# Mutating a minibinder against an SH3 domain-containing protein

The target is an SH3 domain-containing protein from Candidatus Lokiarchaeota archaeon.

Target sequence, possibly a single domain: MKDKVKVIKSHHSEVLIPFQAEKGEIVSGKERPTQWEGWLYCKNKVGIYGWVPKTYVNPIKDSLEKYQFIRPYNSYEITISKGELVKIKEIESGWAVIENESRKIGWIPLDNLDIDE

Starting binder sequence: RRFIDIAGIRFAAEYTEEELRKLIEYLEAMPDDDFEDFEDIAAQYAAYAETGNYSDEDRKIVEQMEEIVKEVKERRQQ

The predicted pose of the binder on its target:
């Protein structure tokens, strides 16, 4: 059983259009200015843009702007209220994938969570 | 305060005068290819916001983004 953590600051999603990609999907991507190291701004096969952790893709040899997903990805950012309890599924460069009590899964900044370390 | 992230830029429904000036200057200073890419992304958001049932605040944020992009485009052409 995973330990739950408390949301210490409410978060409203800043992602209006979610980006999705399947394992093996090839996308174009590049770095863009952001406060979070380790993310690429990518365009998927249906033309939707989104932020992607570099750990979810491998660069394609001899292509500066092509990447292949090594696992499925969804950029969905969860909207959640202060005081809720969540499970952390993984952490990527200032963000966490969490699961709330309704079993919804999505991204939230680490700063919004009660994380001691 | 409510933001929408569009290509790494956080857009809001309202800005202080200083915030707006800095945002416009940032977009105005982009290389032409980067601004063209951003315009394509912004157009996708504008189209998406018109077809969906989104909060009034989200719609206002996208409308403000559209006005800012229009202003920047005019400045870049002078």
């Amino acid at each position: 059983m995973k330990d739950k953590v408390k949301v210490i600051k409410s978060h409203h999603s800043e992602v209006l259009i979610p980006f999705q990609a399947e394992k093996g999907e090839i996308v174009s991507g590049k770095e863009r200015p952001t406060q979070w190291e380790g993310w690429l701004y990518c365009k998927n096969k249906v033309g939707i843009y989104g932020w992607v952790p570099k750990t979810y893709v491998n660069p394609i040899k001899d292509s500066l702007e092509k990447y292949q997903f090594i696992r499925p990805y969804n950029s969905y950012e969860i909207t959640i209220s202060k005081g809720e309890l969540v499970k952390i599924k993984e952490i990527e460069s200032g963000w966490a994938v969490i699961e709330n009590e309704s079993r919804k899964i999505g991204w939230i900044p680490l700063d919004n969570l009660d994380i001691d370390e | 305060r409510r933001f929408i992230d569009i290509a790494g830029i956080r857009f809001a429904a309202e800005y202080t005068e200083e915030e707006l000036r800095k945002l416009i200057e940032y977009l105005e200073a982009m290389p032409d290819d980067d601004f063209e890419d951003f315009e394509d992304i912004a157009a996708q958001y504008a189209a998406y916001a018109e077809t969906g049932n989104y909060s009034d605040e989200d719609r206002k944020i996208v409308e403000q983004m559209e006005e800012i992009v229009k202003e920047v485009k005019e400045r870049r052409q002078q």

All structures and effects reported here come from computational prediction, not measurement.

## Phe3 to Val, Asp5 to Asn, Arg10 to Glu

With these mutations, the binder ranks far worse than the starting design, which remains the parent sequence. Binder Arg10 forms a salt bridge with target Glu14, whereas Glu10 puts two negative charges close together. Val3 keeps the contact that Phe3 has with Glu14, and Asn5 keeps its backbone pairing there but loses a hydrogen bond to target Trp51. Charge reversal is the likeliest cause, though it is not tested alone.

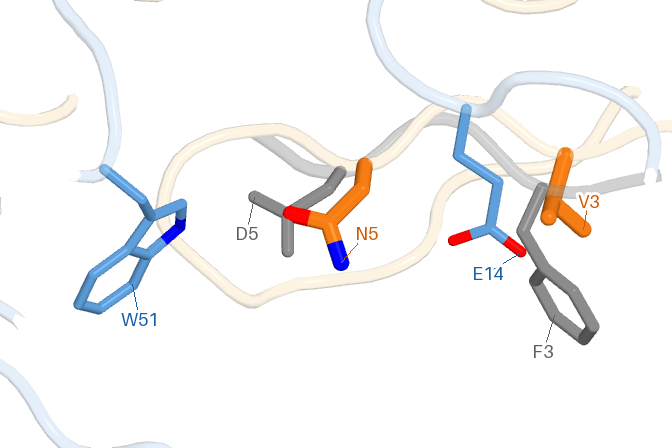
Binder Asp5 to Asn and Phe3 to Val near target Glu14 and Trp51, with old side chains gray, new ones orange and target residues blue. Here and below, any dashes link polar atoms that lie close in one sampled model; a bond that most other predictions lack is treated as absent in the text.

## Arg2 to Tyr, Tyr26 to Trp, Ile41 to Val, Gln44 to Asn

The modelled interface deteriorates sharply. In the parent sequence, Arg2 hydrogen-bonds to target His12 and Ser13, Gln44 bonds to the backbone of target Gly47, and Ile41 rests against target Tyr41 and Tyr49. Shorter side chains at binder positions 41 and 44 may fall short of their partners, but the mutant cannot be placed reliably enough to tell.

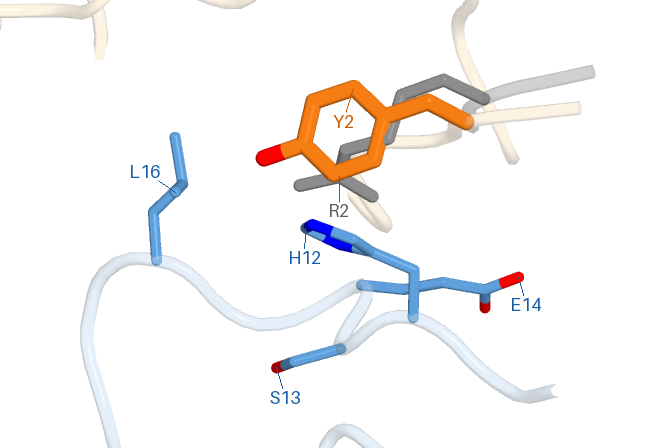
Binder Arg2 to Tyr beside target His12, Ser13, Glu14 and Leu16.

## Ile4 to Ser, Arg10 to Gln, Tyr45 to Ala

This mutant is predicted to bind much more weakly, and its position on the target is uncertain. Binder Ile4 and Tyr45 normally cover target Leu16, with Tyr45 also reaching target Ile17. Serine and alanine offer much less nonpolar surface, and neutral Gln10 cannot form a salt bridge, so packing and charge attraction probably both suffer.

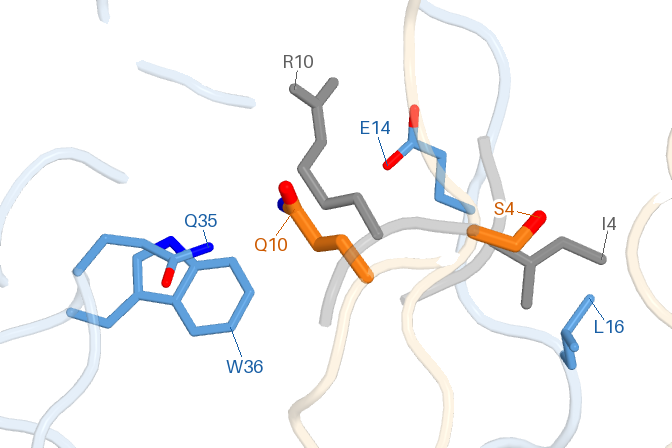
Binder Arg10 to Gln and Ile4 to Ser with target Glu14, Leu16, Gln35 and Trp36.

## Ala7 to Pro, Arg10 to His, Asp37 to His

These mutations are computed to be highly unfavorable and yield no dependable structure. Histidine is mostly neutral, making it a poor substitute in the salt bridges from binder Arg10 to target Glu14 and from binder Asp37 to target Lys30. Proline may also distort the binder loop where the Ala7 backbone bonds to target Arg32 and Tyr41.

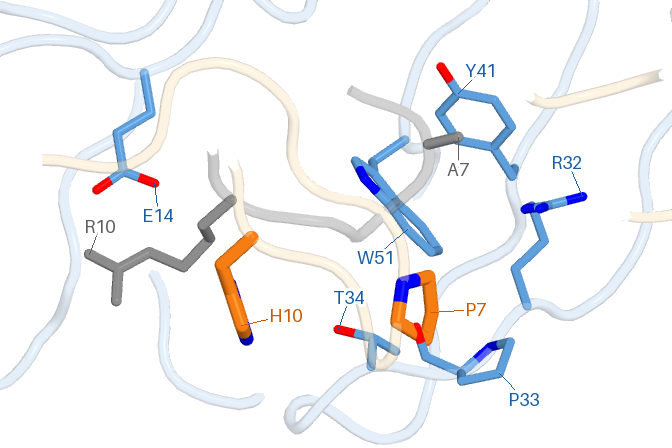
Binder Ala7 to Pro and Arg10 to His, overlaid on the parent's pose, near target Glu14, Arg32, Tyr41 and Trp51.

## Arg2 to Leu, Ile4 to Asn, Ile41 to Pro

The modelled interaction gets far weaker. With no clear binding arrangement, the explanation rests on chemistry. Binder Leu2 lacks arginine's hydrogen-bonding groups, and polar Asn4 is a poor match for target Leu16. Proline, having no backbone amide hydrogen, could also disrupt the binder's second helix.

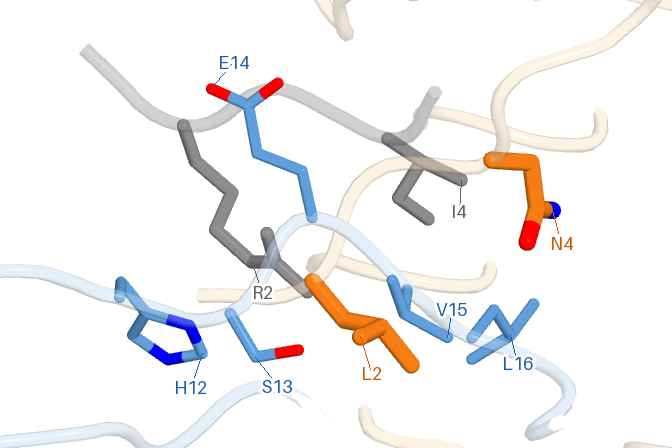
Binder Arg2 to Leu and Ile4 to Asn, overlaid on the parent's pose, along target His12 through Leu16.

## Gly8 to Phe, Phe38 to Gly, Tyr45 to Asn, Tyr54 to Asn

This combination ranks far worse, and its placement is unresolved. Binder Gly8 and Phe38 only graze the target, but both tyrosines lie against target Leu16. Replacing their rings with small amides plausibly uncovers that leucine, while glycine at position 38 may loosen the binder's helix.

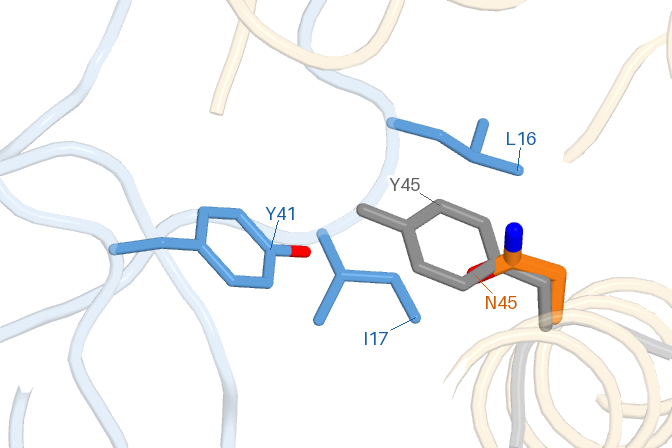
Binder Tyr45 to Asn, overlaid on the parent's pose, with target Leu16, Ile17 and Tyr41.

## Arg2 to Lys, Phe3 to Met, Ile41 to Phe

Predicted binding is much weaker. Binder Lys2 retains the charge but offers fewer hydrogen bonds to target His12 and Ser13, and Met3 removes the ring beside target Glu14. The bulkier binder Phe41 might crowd target Tyr41 and Tyr49, although no trustworthy complex is available to check this.

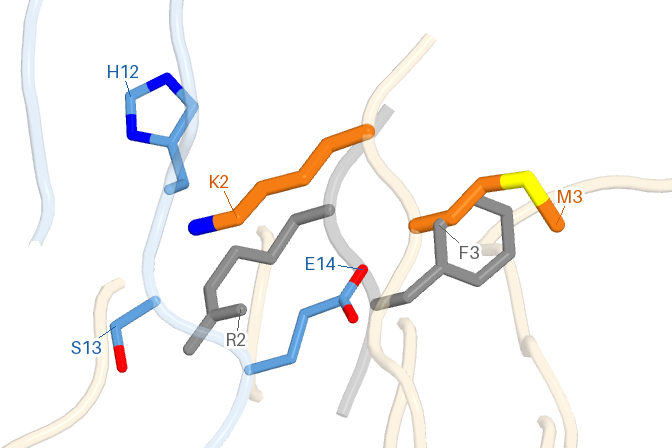
Binder Arg2 to Lys and Phe3 to Met beside target His12, Ser13 and Glu14.

## Ala7 to Glu, Gly8 to Leu, Met30 to Trp

The modelled interface deteriorates greatly, leaving the binder's orientation in doubt. Binder Ala7 sits against target Arg32 and Tyr41, while Gly8 and Met30 make only glancing contact. All three replacements are larger, so crowding or loop strain may outweigh any attraction between the new glutamate and target Arg32.

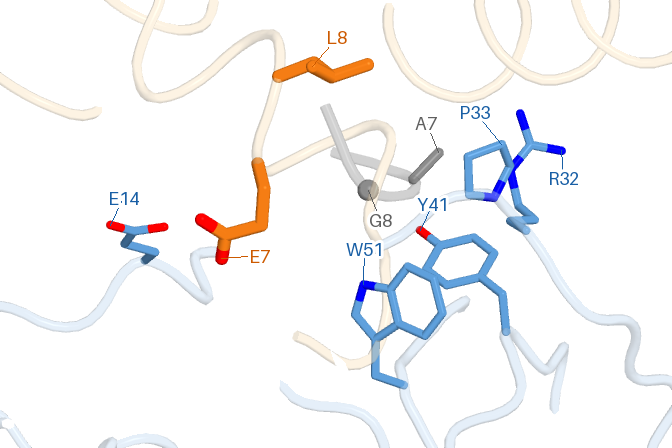
Binder Ala7 to Glu and Gly8 to Leu, overlaid on the parent's pose, near target Arg32, Pro33, Tyr41 and Trp51.

## Ile4 to Leu, Asp5 to Asn, Ala43 to Glu

This mutant is predicted to bind more tightly and replaces the starting design as the parent sequence. Binder Leu4 now touches target Glu14 as well as Leu16. Asn5 preserves the backbone hydrogen bond with Glu14 while removing a nearby negative charge, which may more than repay the lost bond to target Trp51. Binder position 43 has no consistent contact before or after.

Elsewhere, binder Asp34 gains a salt bridge with target Arg32 and Asp37 engages target Tyr49, while Arg2 and Ala7 each lose a hydrogen bond. No single mutation can take the credit.

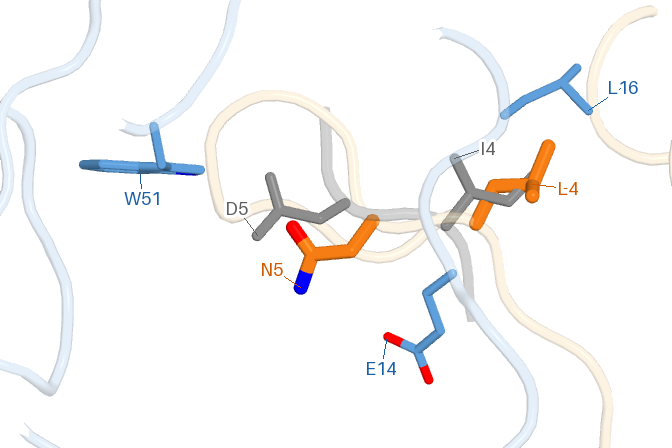
Binder Asp5 to Asn and Ile4 to Leu with target Glu14, Leu16 and Trp51.

## Phe3 to Tyr, Ile41 to Val, Tyr48 to Val, Ala49 to Val

The modelled interaction gets stronger, and all four mutations join the parent sequence. Their own contacts do not explain why. Binder Tyr3 still meets target Glu14, Val41 keeps target Tyr49 but loses Tyr41, and Val48 keeps target Ile17 but loses Leu16. Binder Val49 has no regular partner on the target.

The benefit may be indirect: binder Asp33 gains a salt bridge with target Lys30, and Arg2 bonds to the backbone of target His12. However, binder Asp34 and Asp40 lose their salt bridges with target Arg32 and Lys43.

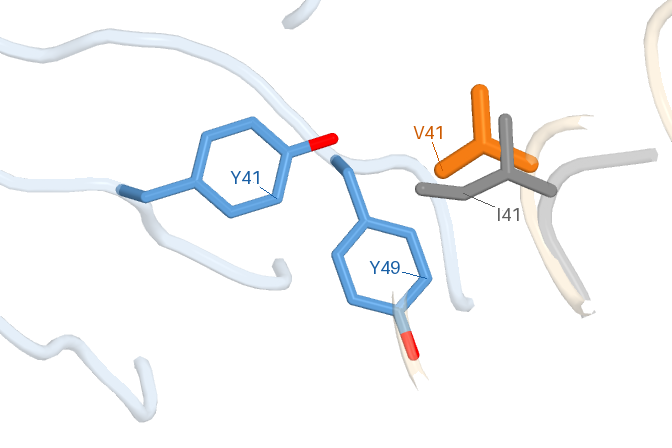
Binder Ile41 to Val beside target Tyr41 and Tyr49.

## Tyr45 to Met, Thr51 to Ala, Tyr54 to Ala

This mutant ranks worse than the new parent sequence and is dropped. Binder Tyr45 covers target Leu16 and Ile17 and hydrogen-bonds to the Leu16 backbone, whereas Met45 keeps only the packing against Leu16. Binder Ala54 no longer reaches that leucine, and position 51 makes no stable contact either way. The loss of the two tyrosines is the probable cause.

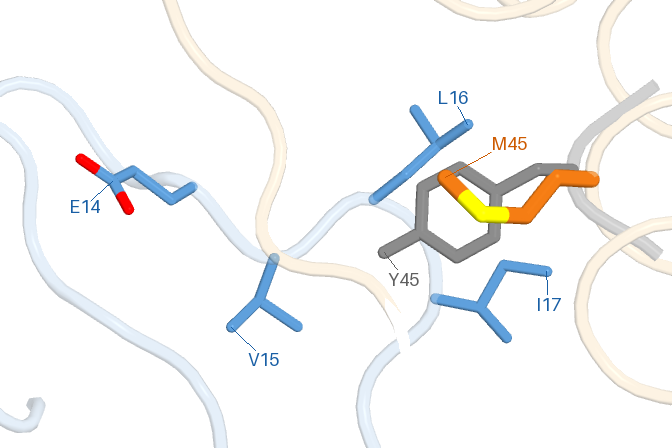
Binder Tyr45 to Met along target Glu14 through Ile17.

## Leu4 to Ile, Tyr26 to Lys, Asp40 to Glu, Gln44 to Tyr

Together these are computed to be unfavorable. Binder Tyr44 gains packing against target Ile17, Ile48 and Tyr49 but gives up glutamine's hydrogen bond to target Gly47. Binder Glu40 only brushes target Tyr49, to which aspartate hydrogen-bonds, Ile4 loses target Glu14, and Lys26 loses a marginal contact. The salt bridge from binder Asp33 also disappears. The added aromatic surface apparently cannot offset these losses.

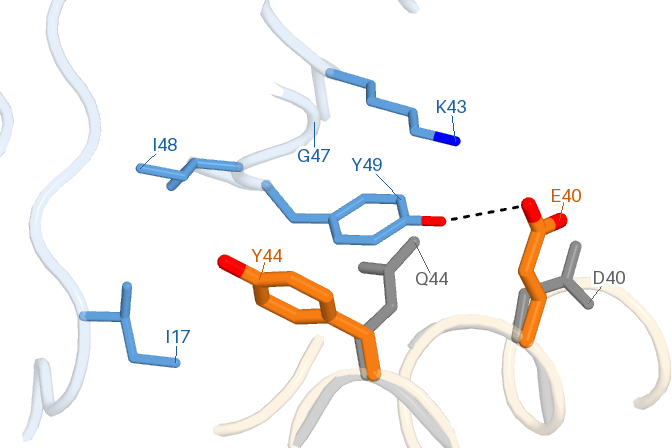
Binder Gln44 to Tyr and Asp40 to Glu, with the parent overlaid on the mutant's pose, near target Ile17, Lys43, Gly47, Ile48 and Tyr49.

## Asp33 to Asn, Gln44 to Phe, Tyr45 to Val

The mutant is predicted to bind far more weakly, with no well-defined complex. Each mutation removes a polar interaction of the parent sequence: the salt bridge with target Lys30, the bond to target Gly47 and the bond to target Leu16, respectively. Binder Val45 probably also covers less of target Leu16 and Ile17.

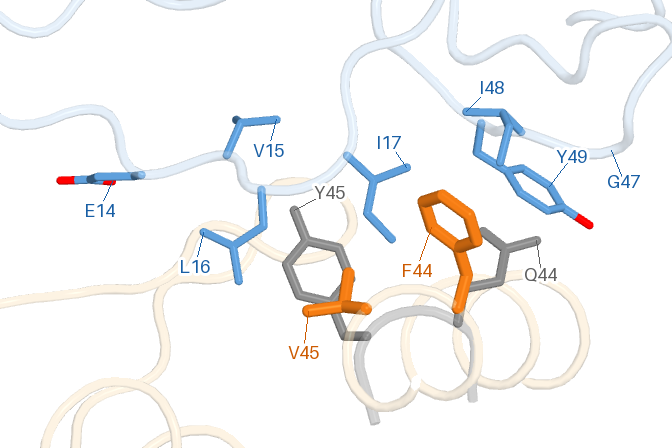
Binder Tyr45 to Val and Gln44 to Phe, overlaid on the parent's pose, near target Leu16, Ile17, Gly47 and Tyr49.

## Leu4 to Ile, Ala7 to Ile, Asp40 to Ala, Val49 to Phe

Here the modelled interface deteriorates severely. New packing does appear, from binder Ile7 to target Arg32 and Tyr41 and from binder Phe49 to target Leu16. Yet Ile4 again loses target Glu14, Ala40 cannot hydrogen-bond to target Tyr49, and Asp33 parts from target Lys30. These losses may contribute, but do not clearly explain so large a drop.

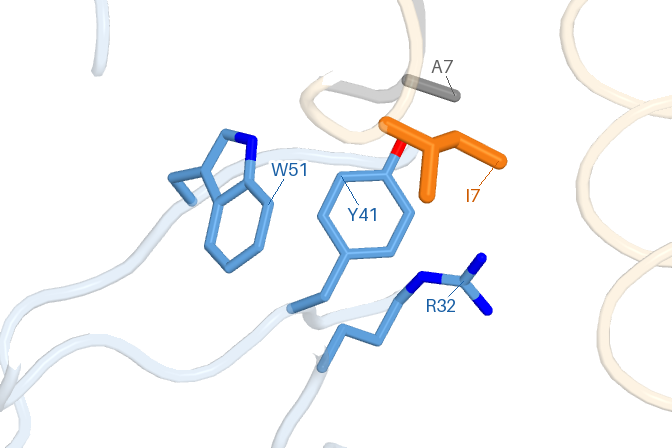
Binder Ala7 to Ile with target Arg32, Tyr41 and Trp51.

## Arg2 to Leu, Leu4 to Arg, Ala7 to Tyr

The modelled interaction gets weaker. Binder Leu2 loses the bonds to the backbone of target His12 and Ser13, though Arg4 picks up the one to Ser13. Binder Tyr7 packs broadly and bonds to target Lys30, while Asp33 loses that lysine and Asp37 loses its bond to target Tyr49. The new tyrosine may be competing with these aspartates for the same partners.

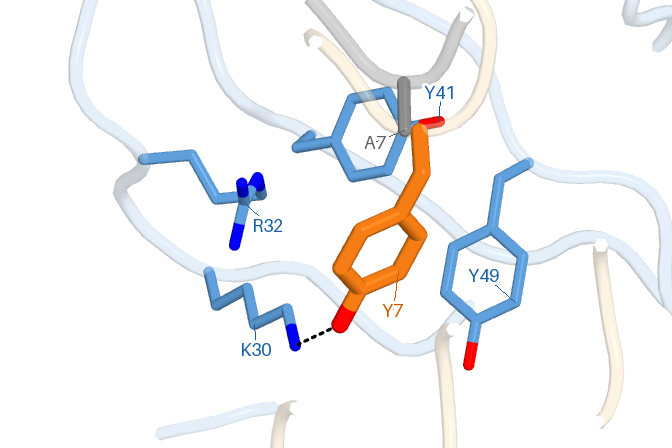
Binder Ala7 to Tyr among target Lys30, Arg32, Tyr41 and Tyr49.

## Tyr3 to Asp, Leu4 to Ile, Asp37 to Glu, Asp58 to Gly

This mutant ranks far worse and cannot be positioned with confidence. Binder Asp3 would bring a negative charge beside target Glu14, and Ile4 loses contact with that glutamate in earlier mutants. The longer Glu37 may fit target Lys30 and Tyr49 poorly, while Gly58, at the interface's edge, could destabilize the binder's third helix.

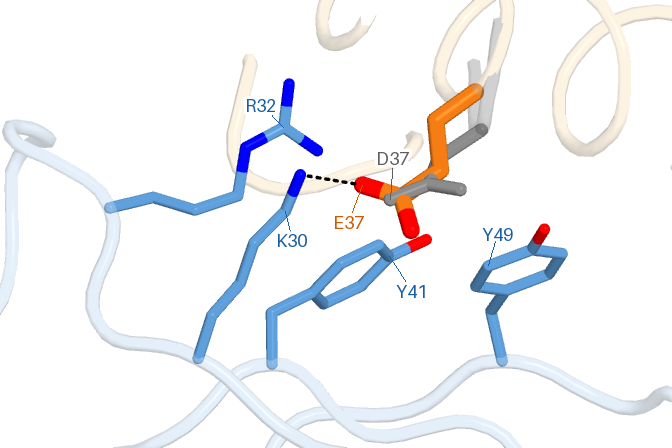
Binder Asp37 to Glu near target Lys30, Arg32, Tyr41 and Tyr49.

## The final design

The best design carries Phe3 to Tyr, Ile4 to Leu, Asp5 to Asn, Ile41 to Val, Ala43 to Glu, Tyr48 to Val and Ala49 to Val. It ranks far better than the start, and its interface is predicted with confidence.

Final binder sequence: RRYLNIAGIRFAAEYTEEELRKLIEYLEAMPDDDFEDFEDVAEQYAAVVETGNYSDEDRKIVEQMEEIVKEVKERRQQ

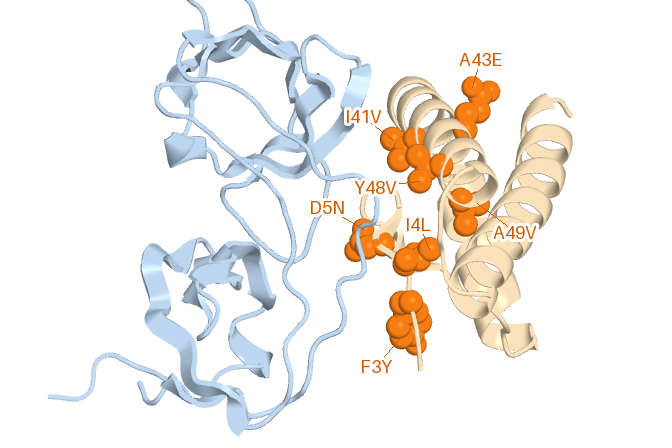
The final complex, with the target pale blue, the binder pale orange and side chains that differ from the start as orange spheres.

## What this target wants from a binder

Because mutations always come in groups, preferences at single positions are inferences. Around target Glu14, the predictions favor a binder with positive Arg10, neutral Asn5 pairing through its backbone, an aromatic residue at position 3, and leucine over isoleucine at position 4. Nearby, binder Arg2 supplies hydrogen bonds to the backbone of target His12 and Ser13.

Target Leu16 and Ile17 suit nonpolar cover from binder Leu4, Tyr45, Val48 and Tyr54, with Tyr45 adding a hydrogen bond. Target Lys30, Arg32 and Tyr49 suit the short acidic side chains at binder positions 33, 34, 37 and 40. Compact binder Val41 rests on target Tyr49, and polar Gln44 reaches the backbone of target Gly47.

The predictions disfavor negative charge near target Glu14, replacing binder Arg2, Arg10 or Tyr45, enlarging binder Ala7, and putting proline or glycine into the helices. They also disfavor extra packing that comes at the cost of existing hydrogen bonds and salt bridges.